Biochemist: Which surface does this nanobody cover on its target, an outer membrane protein from Gammaproteobacteria?

Target: MKKLFAAAIFLSVIPNAYALSHGDTATLKEGTFNCKKLTDFYEMISYIQDKDQQGMMGLITSGKCRLLKESMTVEIQNVDDKGFVFFITPGGHGGWSATQFFKE

Starting nanobody: QVQLVESGGGLVQAGASLRLSCAASGSIDSSLIAAMGWYRQAPGKQRELVAAIFVGGGEINYADSVKGRFTISRDRAKNMVYLQMNSLKPEDTAVYYCNFLLNLGGILRHSWGQGTQVTVSS

Structural biologist: It covers a helical face around target Tyr42, Ile45 and Ser46, together with nearby Lys82, Phe84 and Gln100. Numbering is sequential along each chain, not by an antibody scheme. Every structure and outcome here is predicted, and none is measured.

Biochemist: The starting design is our reference. In L32N/F54Y/V55I, binder Leu32 has no steady contact to lose, while in CDR2 Phe54 rests on target Leu38, Thr39, Tyr42 and Phe84, and Val55 on Lys82. Is this mutant a stronger binder?

Structural biologist: No, it's predicted to be much weaker. The nanobody docks differently, with its Tyr54 against target Gln77, Phe86 and Ile88, and its Ile55 grazing Gly92. The added hydroxyl may suit the original hydrophobic patch poorly, but that substitution isn't isolated.

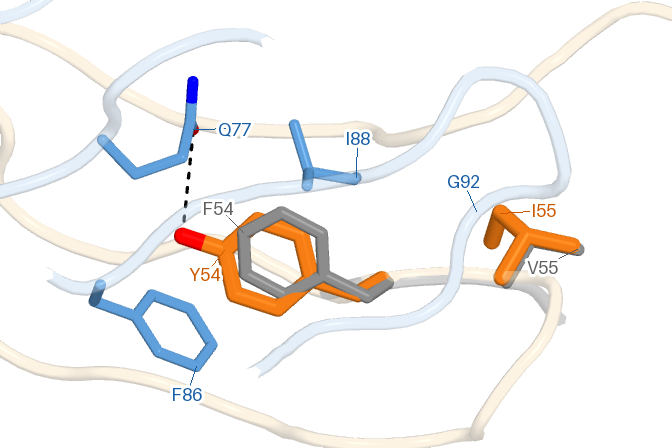
F54Y/V55I near target Gln77, Phe86, Ile88 and Gly92, with the reference overlaid on the mutant's pose, old side chains gray, new ones orange and target residues blue. Dashes in these pictures mark polar contacts in a single prediction; the description keeps to bonds found in a majority of the models.

Biochemist: F54K/V55I/N99D/L101G changes that CDR2 pair plus two CDR3 residues: Asn99, which hydrogen-bonds to target Tyr42, and Leu101, which lies against Tyr42, Ile45 and Phe84. Is it likely to gain or lose affinity?

Structural biologist: It's expected to lose a great deal, and no reliable pose emerges. Adding charges and removing a leucine probably strips target Tyr42 of its hydrophobic cover.

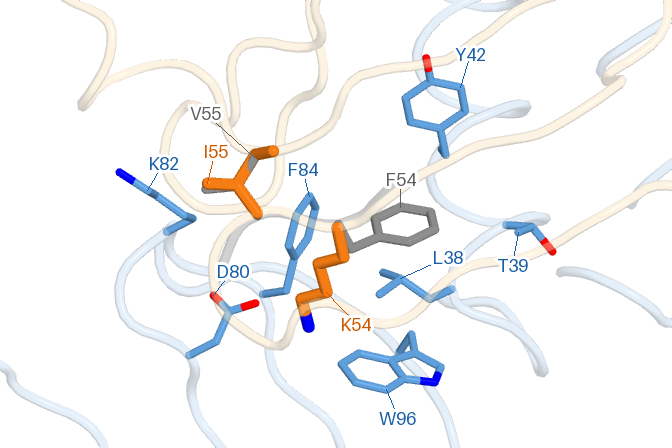
F54K/V55I overlaid on the reference pose, with target Leu38, Thr39, Tyr42, Asp80, Lys82, Phe84 and Trp96.

Biochemist: Is binding preserved in G57S/E59D/N99Y/G106K? Binder Gly57 and Glu59 skim target Asp80 and Leu38, respectively; Asn99 bonds to target Tyr42, and Gly106's backbone to target Gln100.

Structural biologist: No, predicted binding is reduced. The pose changes, putting binder Tyr99 against target Glu75 and Gln77, and binder Ser57 against Gly92 and His93. A tyrosine may be too bulky to fit beside target Tyr42.

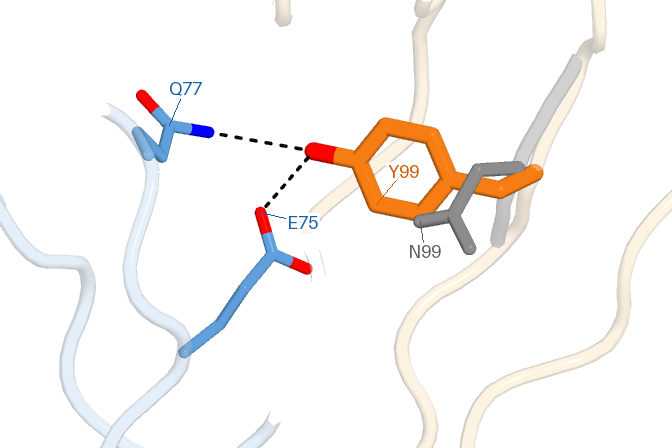
N99Y near target Glu75 and Gln77, with the reference overlaid on the mutant's pose.

Biochemist: What's the verdict on S31D/N103K/R109S? Binder Ser31 and Asn103 both hydrogen-bond with target Lys82, and Arg109 brushes target Gln49.

Structural biologist: Unfavorable: weaker computed binding. Binder Asp31 and Ser109 keep their predecessors' contacts, but Lys103 only grazes target Lys82, Gly83 and Thr99. Losing the asparagine's bond to the target backbone is a plausible cause.

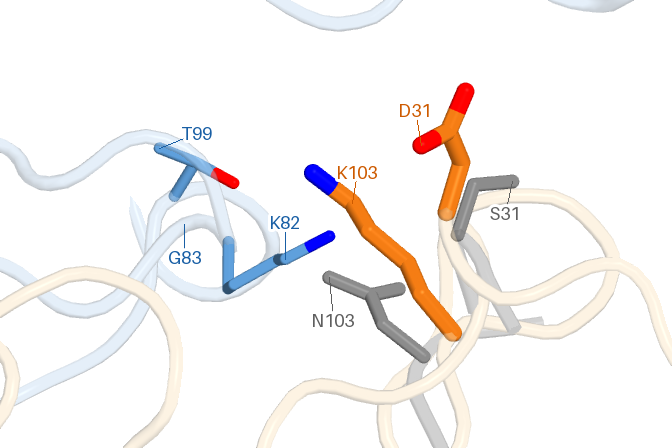
N103K/S31D with target Lys82, Gly83 and Thr99.

Biochemist: I107Q replaces a CDR3 isoleucine that just reaches target Gln100. Gain, loss, or wash?

Structural biologist: A predicted gain, so this mutant becomes the reference. The glutamine touches Gln100 just as lightly, so contacts don't explain it. A polar side chain may simply suit the edge of the interface.

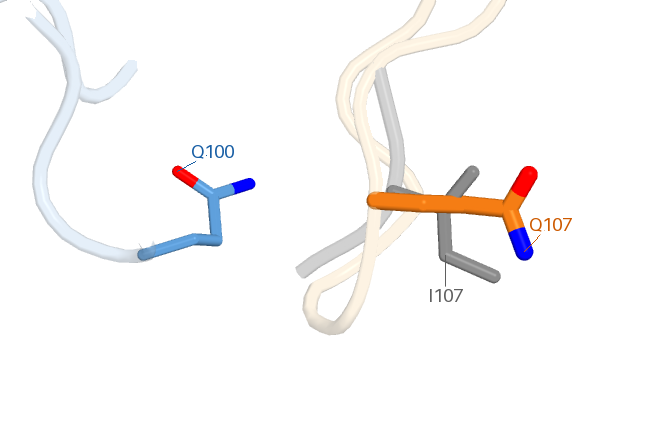
I107Q beside target Gln100.

Biochemist: Take A35K/F54Y/E59L/L108W. Binder Ala35 sits against target Tyr42, Phe54 covers its hydrophobic patch, Glu59 skims target Leu38, and Leu108 meets target Phe41 and Ile45. Does it bind more strongly?

Structural biologist: No, modelled binding is far weaker, with no dependable pose. Larger side chains could crowd the interface, particularly a charged lysine beside target Tyr42.

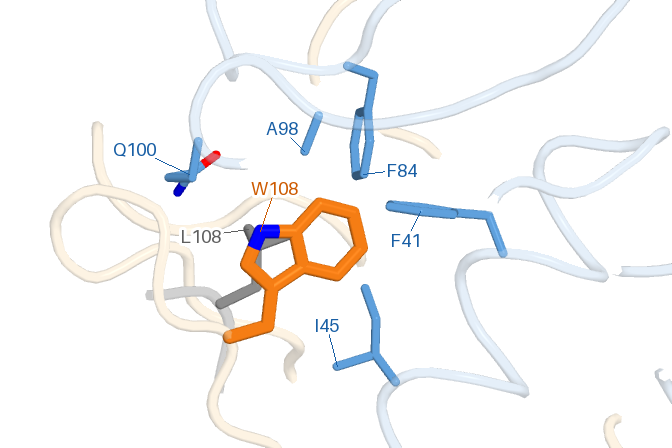
L108W overlaid on the reference pose, with target Phe41, Ile45, Phe84, Ala98 and Gln100.

Biochemist: Should A34V/L108V/H110L gain or lose affinity? Binder Ala34 contacts target Lys82 and Phe84, Leu108 meets Phe41 and Ile45, and His110 touches Ser46 while its backbone bonds to Gln49.

Structural biologist: A large loss is predicted. Binder Val34 keeps its partners, but the pose shifts, Val108 and Leu110 make no steady contact, and Asn103 loses its bonds to target Lys82 and Gln100. CDR3 seems to loosen, though no single substitution can be blamed.

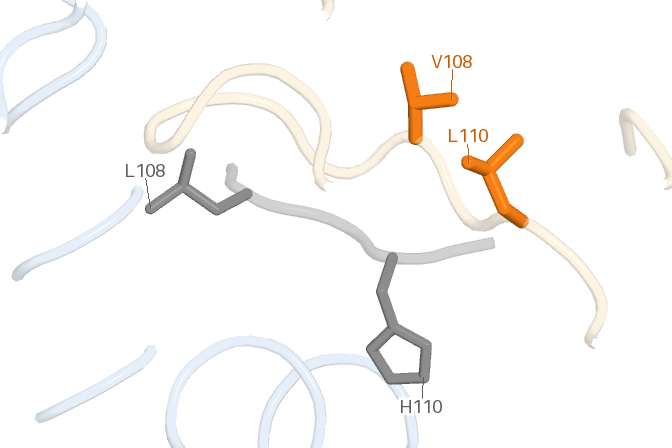
H110L/L108V with the reference overlaid on the mutant's pose and no target residue close enough to draw.

Biochemist: L32D changes only binder Leu32 in CDR1, which has no lasting target contact. Is binding preserved?

Structural biologist: No, it's predicted to fall sharply. Asp32 has no steady partner either, so contacts offer no explanation. Perhaps leucine supports the loop's shape, which would also fit the earlier mutant containing L32N.

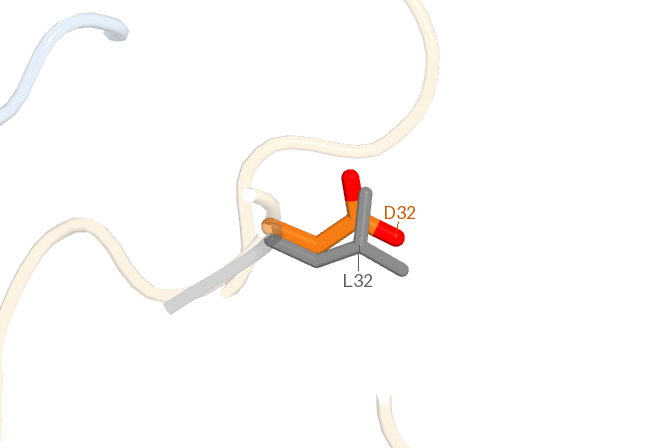
L32D with the reference overlaid on the mutant's pose and no target residue within drawing range.

Biochemist: And the verdict on S31R/A35M/L101P/L108I? Binder Ser31 bonds through its backbone to target Lys82, while Ala35, Leu101 and Leu108 together cover target Phe41, Tyr42, Ile45 and Phe84.

Structural biologist: Very unfavorable: much weaker predicted binding, and no convincing placement. Proline could distort CDR3, and methionine may overfill the alanine's space.

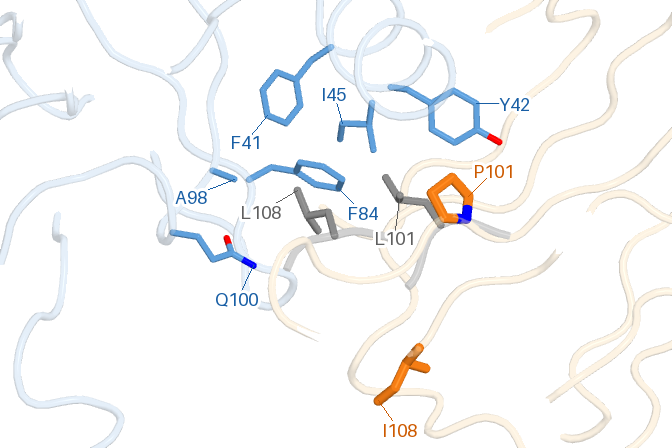
L108I/L101P overlaid on the reference pose, with target Phe41, Tyr42, Ile45, Phe84, Ala98 and Gln100.

Biochemist: A quick check on V55P/L104R/H110L. Binder Val55 leans on target Lys82, Leu104 has no steady partner, and His110 meets target Ser46 and Gln49. Gain, loss, or wash?

Structural biologist: A computed gain, and all three substitutions enter the reference. Binder Leu110 nestles against target Tyr42, Ile45, Ser46 and Gln49, keeping the backbone bond. Pro55 only skims target Lys82, Arg104 stays free, and binder Ala52 and Asn99 add contacts with Tyr42. Better coverage of the helix may help, but H110L also appears in a losing mutant, so context seems to matter.

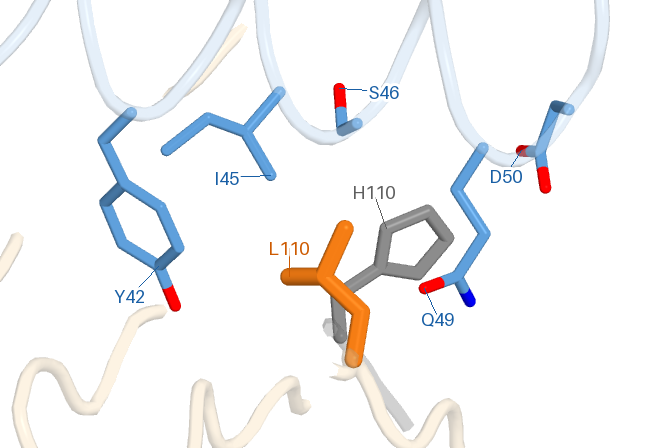
H110L with target Tyr42, Ile45, Ser46, Gln49 and Asp50.

Biochemist: G37F/G56T/G57I replaces three binder glycines. Gly37's backbone bonds to target Tyr42, Gly56 grazes Asp80, Asp81 and Lys82, and Gly57 grazes Asp80. Is this a stronger binder?

Structural biologist: No, it's predicted to be far weaker and can't be placed confidently. A phenyl ring at binder position 37 might block the close approach of target Tyr42.

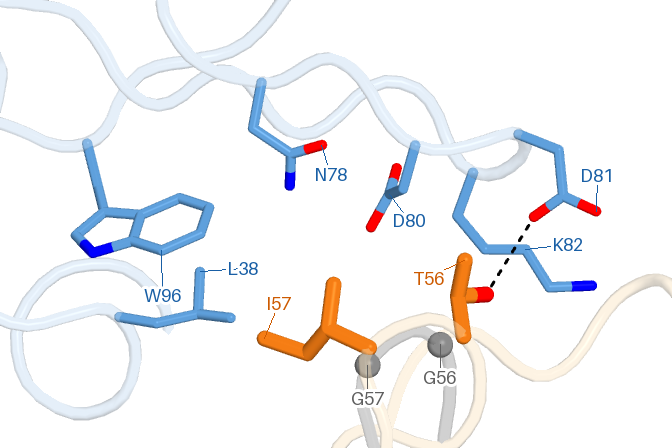
G56T/G57I with target Leu38, Asn78, Asp80, Asp81, Lys82 and Trp96.

Biochemist: Assess A52G/G56R/G106R/L110F. Binder Ala52 touches target Tyr42, Gly56 skims the Asp80 loop, Gly106 bonds to Gln100, and Leu110 lies along the helix. Does affinity rise or fall?

Structural biologist: It's expected to fall steeply. With no trustworthy pose, the reason is uncertain, but arginines may not accept the tight spaces or backbone turns that glycines allow.

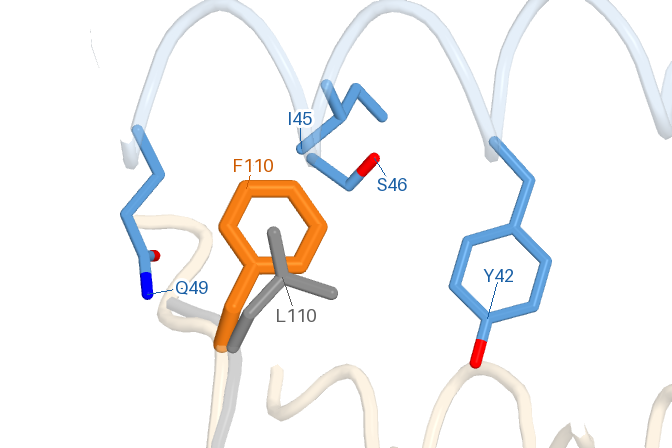
L110F overlaid on the reference pose, with target Tyr42, Ile45, Ser46 and Gln49.

Biochemist: Does binding survive N99Y/N103D/G106Y? Binder Asn99, Asn103 and Gly106 hydrogen-bond to target Tyr42, Lys82 and Gln100, respectively.

Structural biologist: No, predicted binding is greatly reduced, and the pose is unresolved. All three bonds may be disturbed: tyrosines add bulk, and aspartate lacks the amide that can donate a hydrogen bond to a backbone carbonyl.

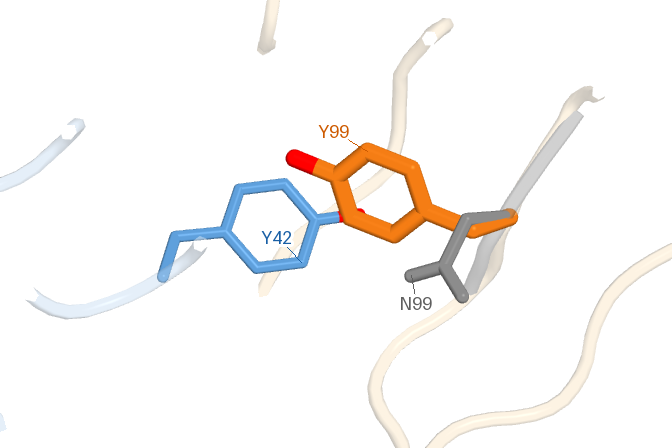
N99Y overlaid on the reference pose, with target Tyr42.

Biochemist: What's the verdict on S30D/G57L/G105R/L110I? Binder Ser30 brushes target Lys82, Gly57 brushes Asp80, Gly105 has no regular contact, and Leu110 spans the helix from Tyr42 to Gln49.

Structural biologist: Favorable: stronger predicted binding, making this the reference. Binder Asp30 forms a backbone bond to target Lys82, and Leu57 settles against target Asp80 and Trp96. Ile110 retains most of the helix contacts, while Arg105 finds no steady partner. The added packing and bond plausibly contribute, though neither is isolated.

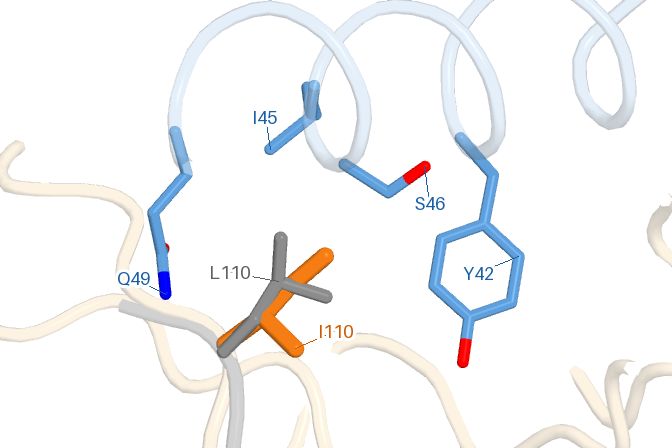
L110I with target Tyr42, Ile45, Ser46 and Gln49.

Biochemist: Consider A34T/G37N/L108N/I110G. Binder Ala34 touches target Phe84, Gly37 bonds to Tyr42, Leu108 meets Ile45 and Gln100, and Ile110 covers the helix. Gain, loss, or wash?

Structural biologist: A large computed loss, without a credible pose. Replacing both CDR3 aliphatic side chains probably uncovers target Ile45, and the CDR1 substitutions may add crowding.

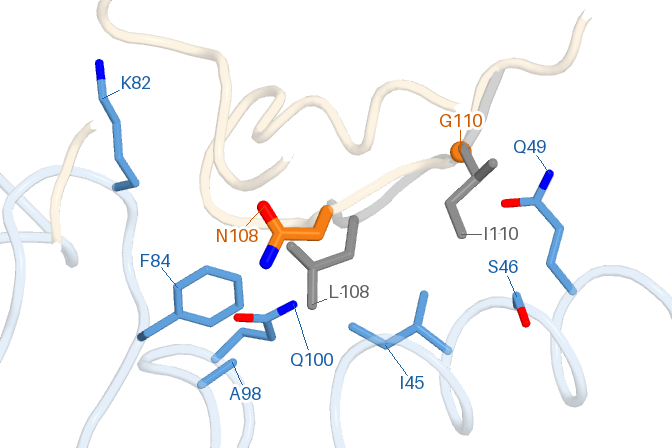
L108N/I110G overlaid on the reference pose, with target Ile45, Ser46, Gln49, Lys82, Phe84, Ala98 and Gln100.

Biochemist: I110F changes only binder Ile110, which rests on target Tyr42, Ile45 and Ser46 and bonds through its backbone to Gln49. Is it a stronger binder?

Structural biologist: No, it's predicted to be weaker. Phe110 keeps those contacts, but others rearrange. Binder Arg47 and Leu57 gain some, while Asp30 and Leu49 lose backbone bonds to target Lys82 and Glu43, and binder Gln46 no longer rests on target Tyr47. The larger ring may subtly change how the nanobody sits.

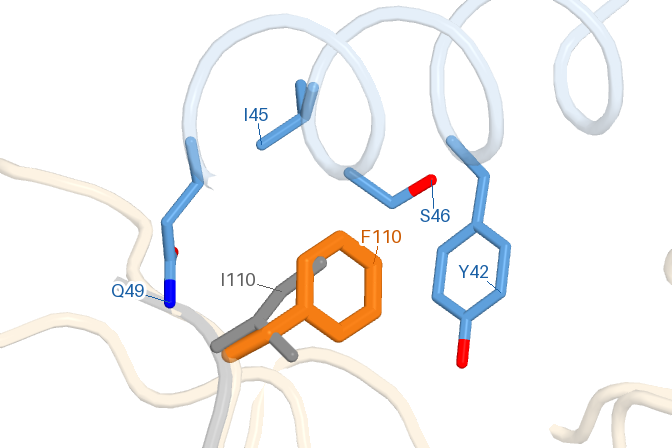
I110F with target Tyr42, Ile45, Ser46 and Gln49.

Biochemist: Which design comes out best overall?

Structural biologist: The one carrying S30D/V55P/G57L/L104R/G105R/I107Q/H110I. It is predicted to bind far better than the start, with a confidently modelled interface.

Final nanobody: QVQLVESGGGLVQAGASLRLSCAASGSIDDSLIAAMGWYRQAPGKQRELVAAIFPGLGEINYADSVKGRFTISRDRAKNMVYLQMNSLKPEDTAVYYCNFLLNRRGQLRISWGQGTQVTVSS

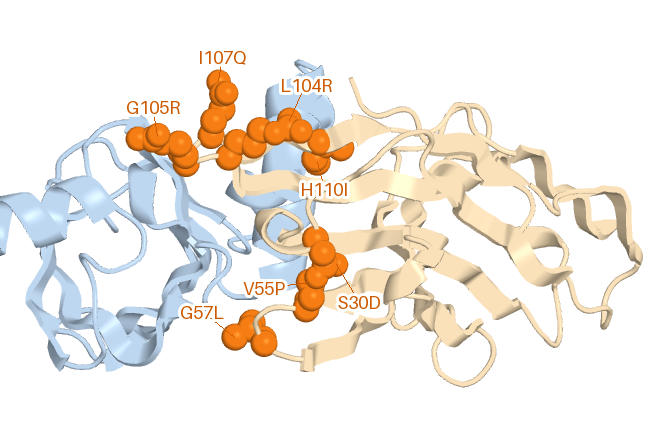
The whole final complex, with the target pale blue, the binder pale orange and side chains that differ from the start as orange spheres.

Biochemist: So what does this target want from a binder?

Structural biologist: The predictions favor a close, largely hydrophobic enclosure for target Tyr42. The binder builds it from aromatic Tyr39 and Phe54, aliphatic Leu49 and Leu101, and small Ala35 and Ala52, with hydrogen bonds from Gly37 and Asn99. Over target Ile45, they favor keeping binder Leu108 and a medium aliphatic residue at 110, where isoleucine beats phenylalanine directly.

Around that center, the favored design holds target Lys82 through binder Asn103 and the backbones of Asp30 and Ser31, and target Gln100 through Gly106. Binder Leu57 reaches target Trp96, and framework Arg47 forms a salt bridge with target Asp50. Away from the main contacts, single substitutions favor glutamine over isoleucine at binder 107, and leucine over aspartate at 32.

The predictions disfavor adding charge or much bulk around target Tyr42, stripping the CDR3 hydrophobic contacts, and replacing binder Gly37, Asn99, Asn103 or Gly106. Those warnings come mostly from combined substitutions, so each position's share remains uncertain.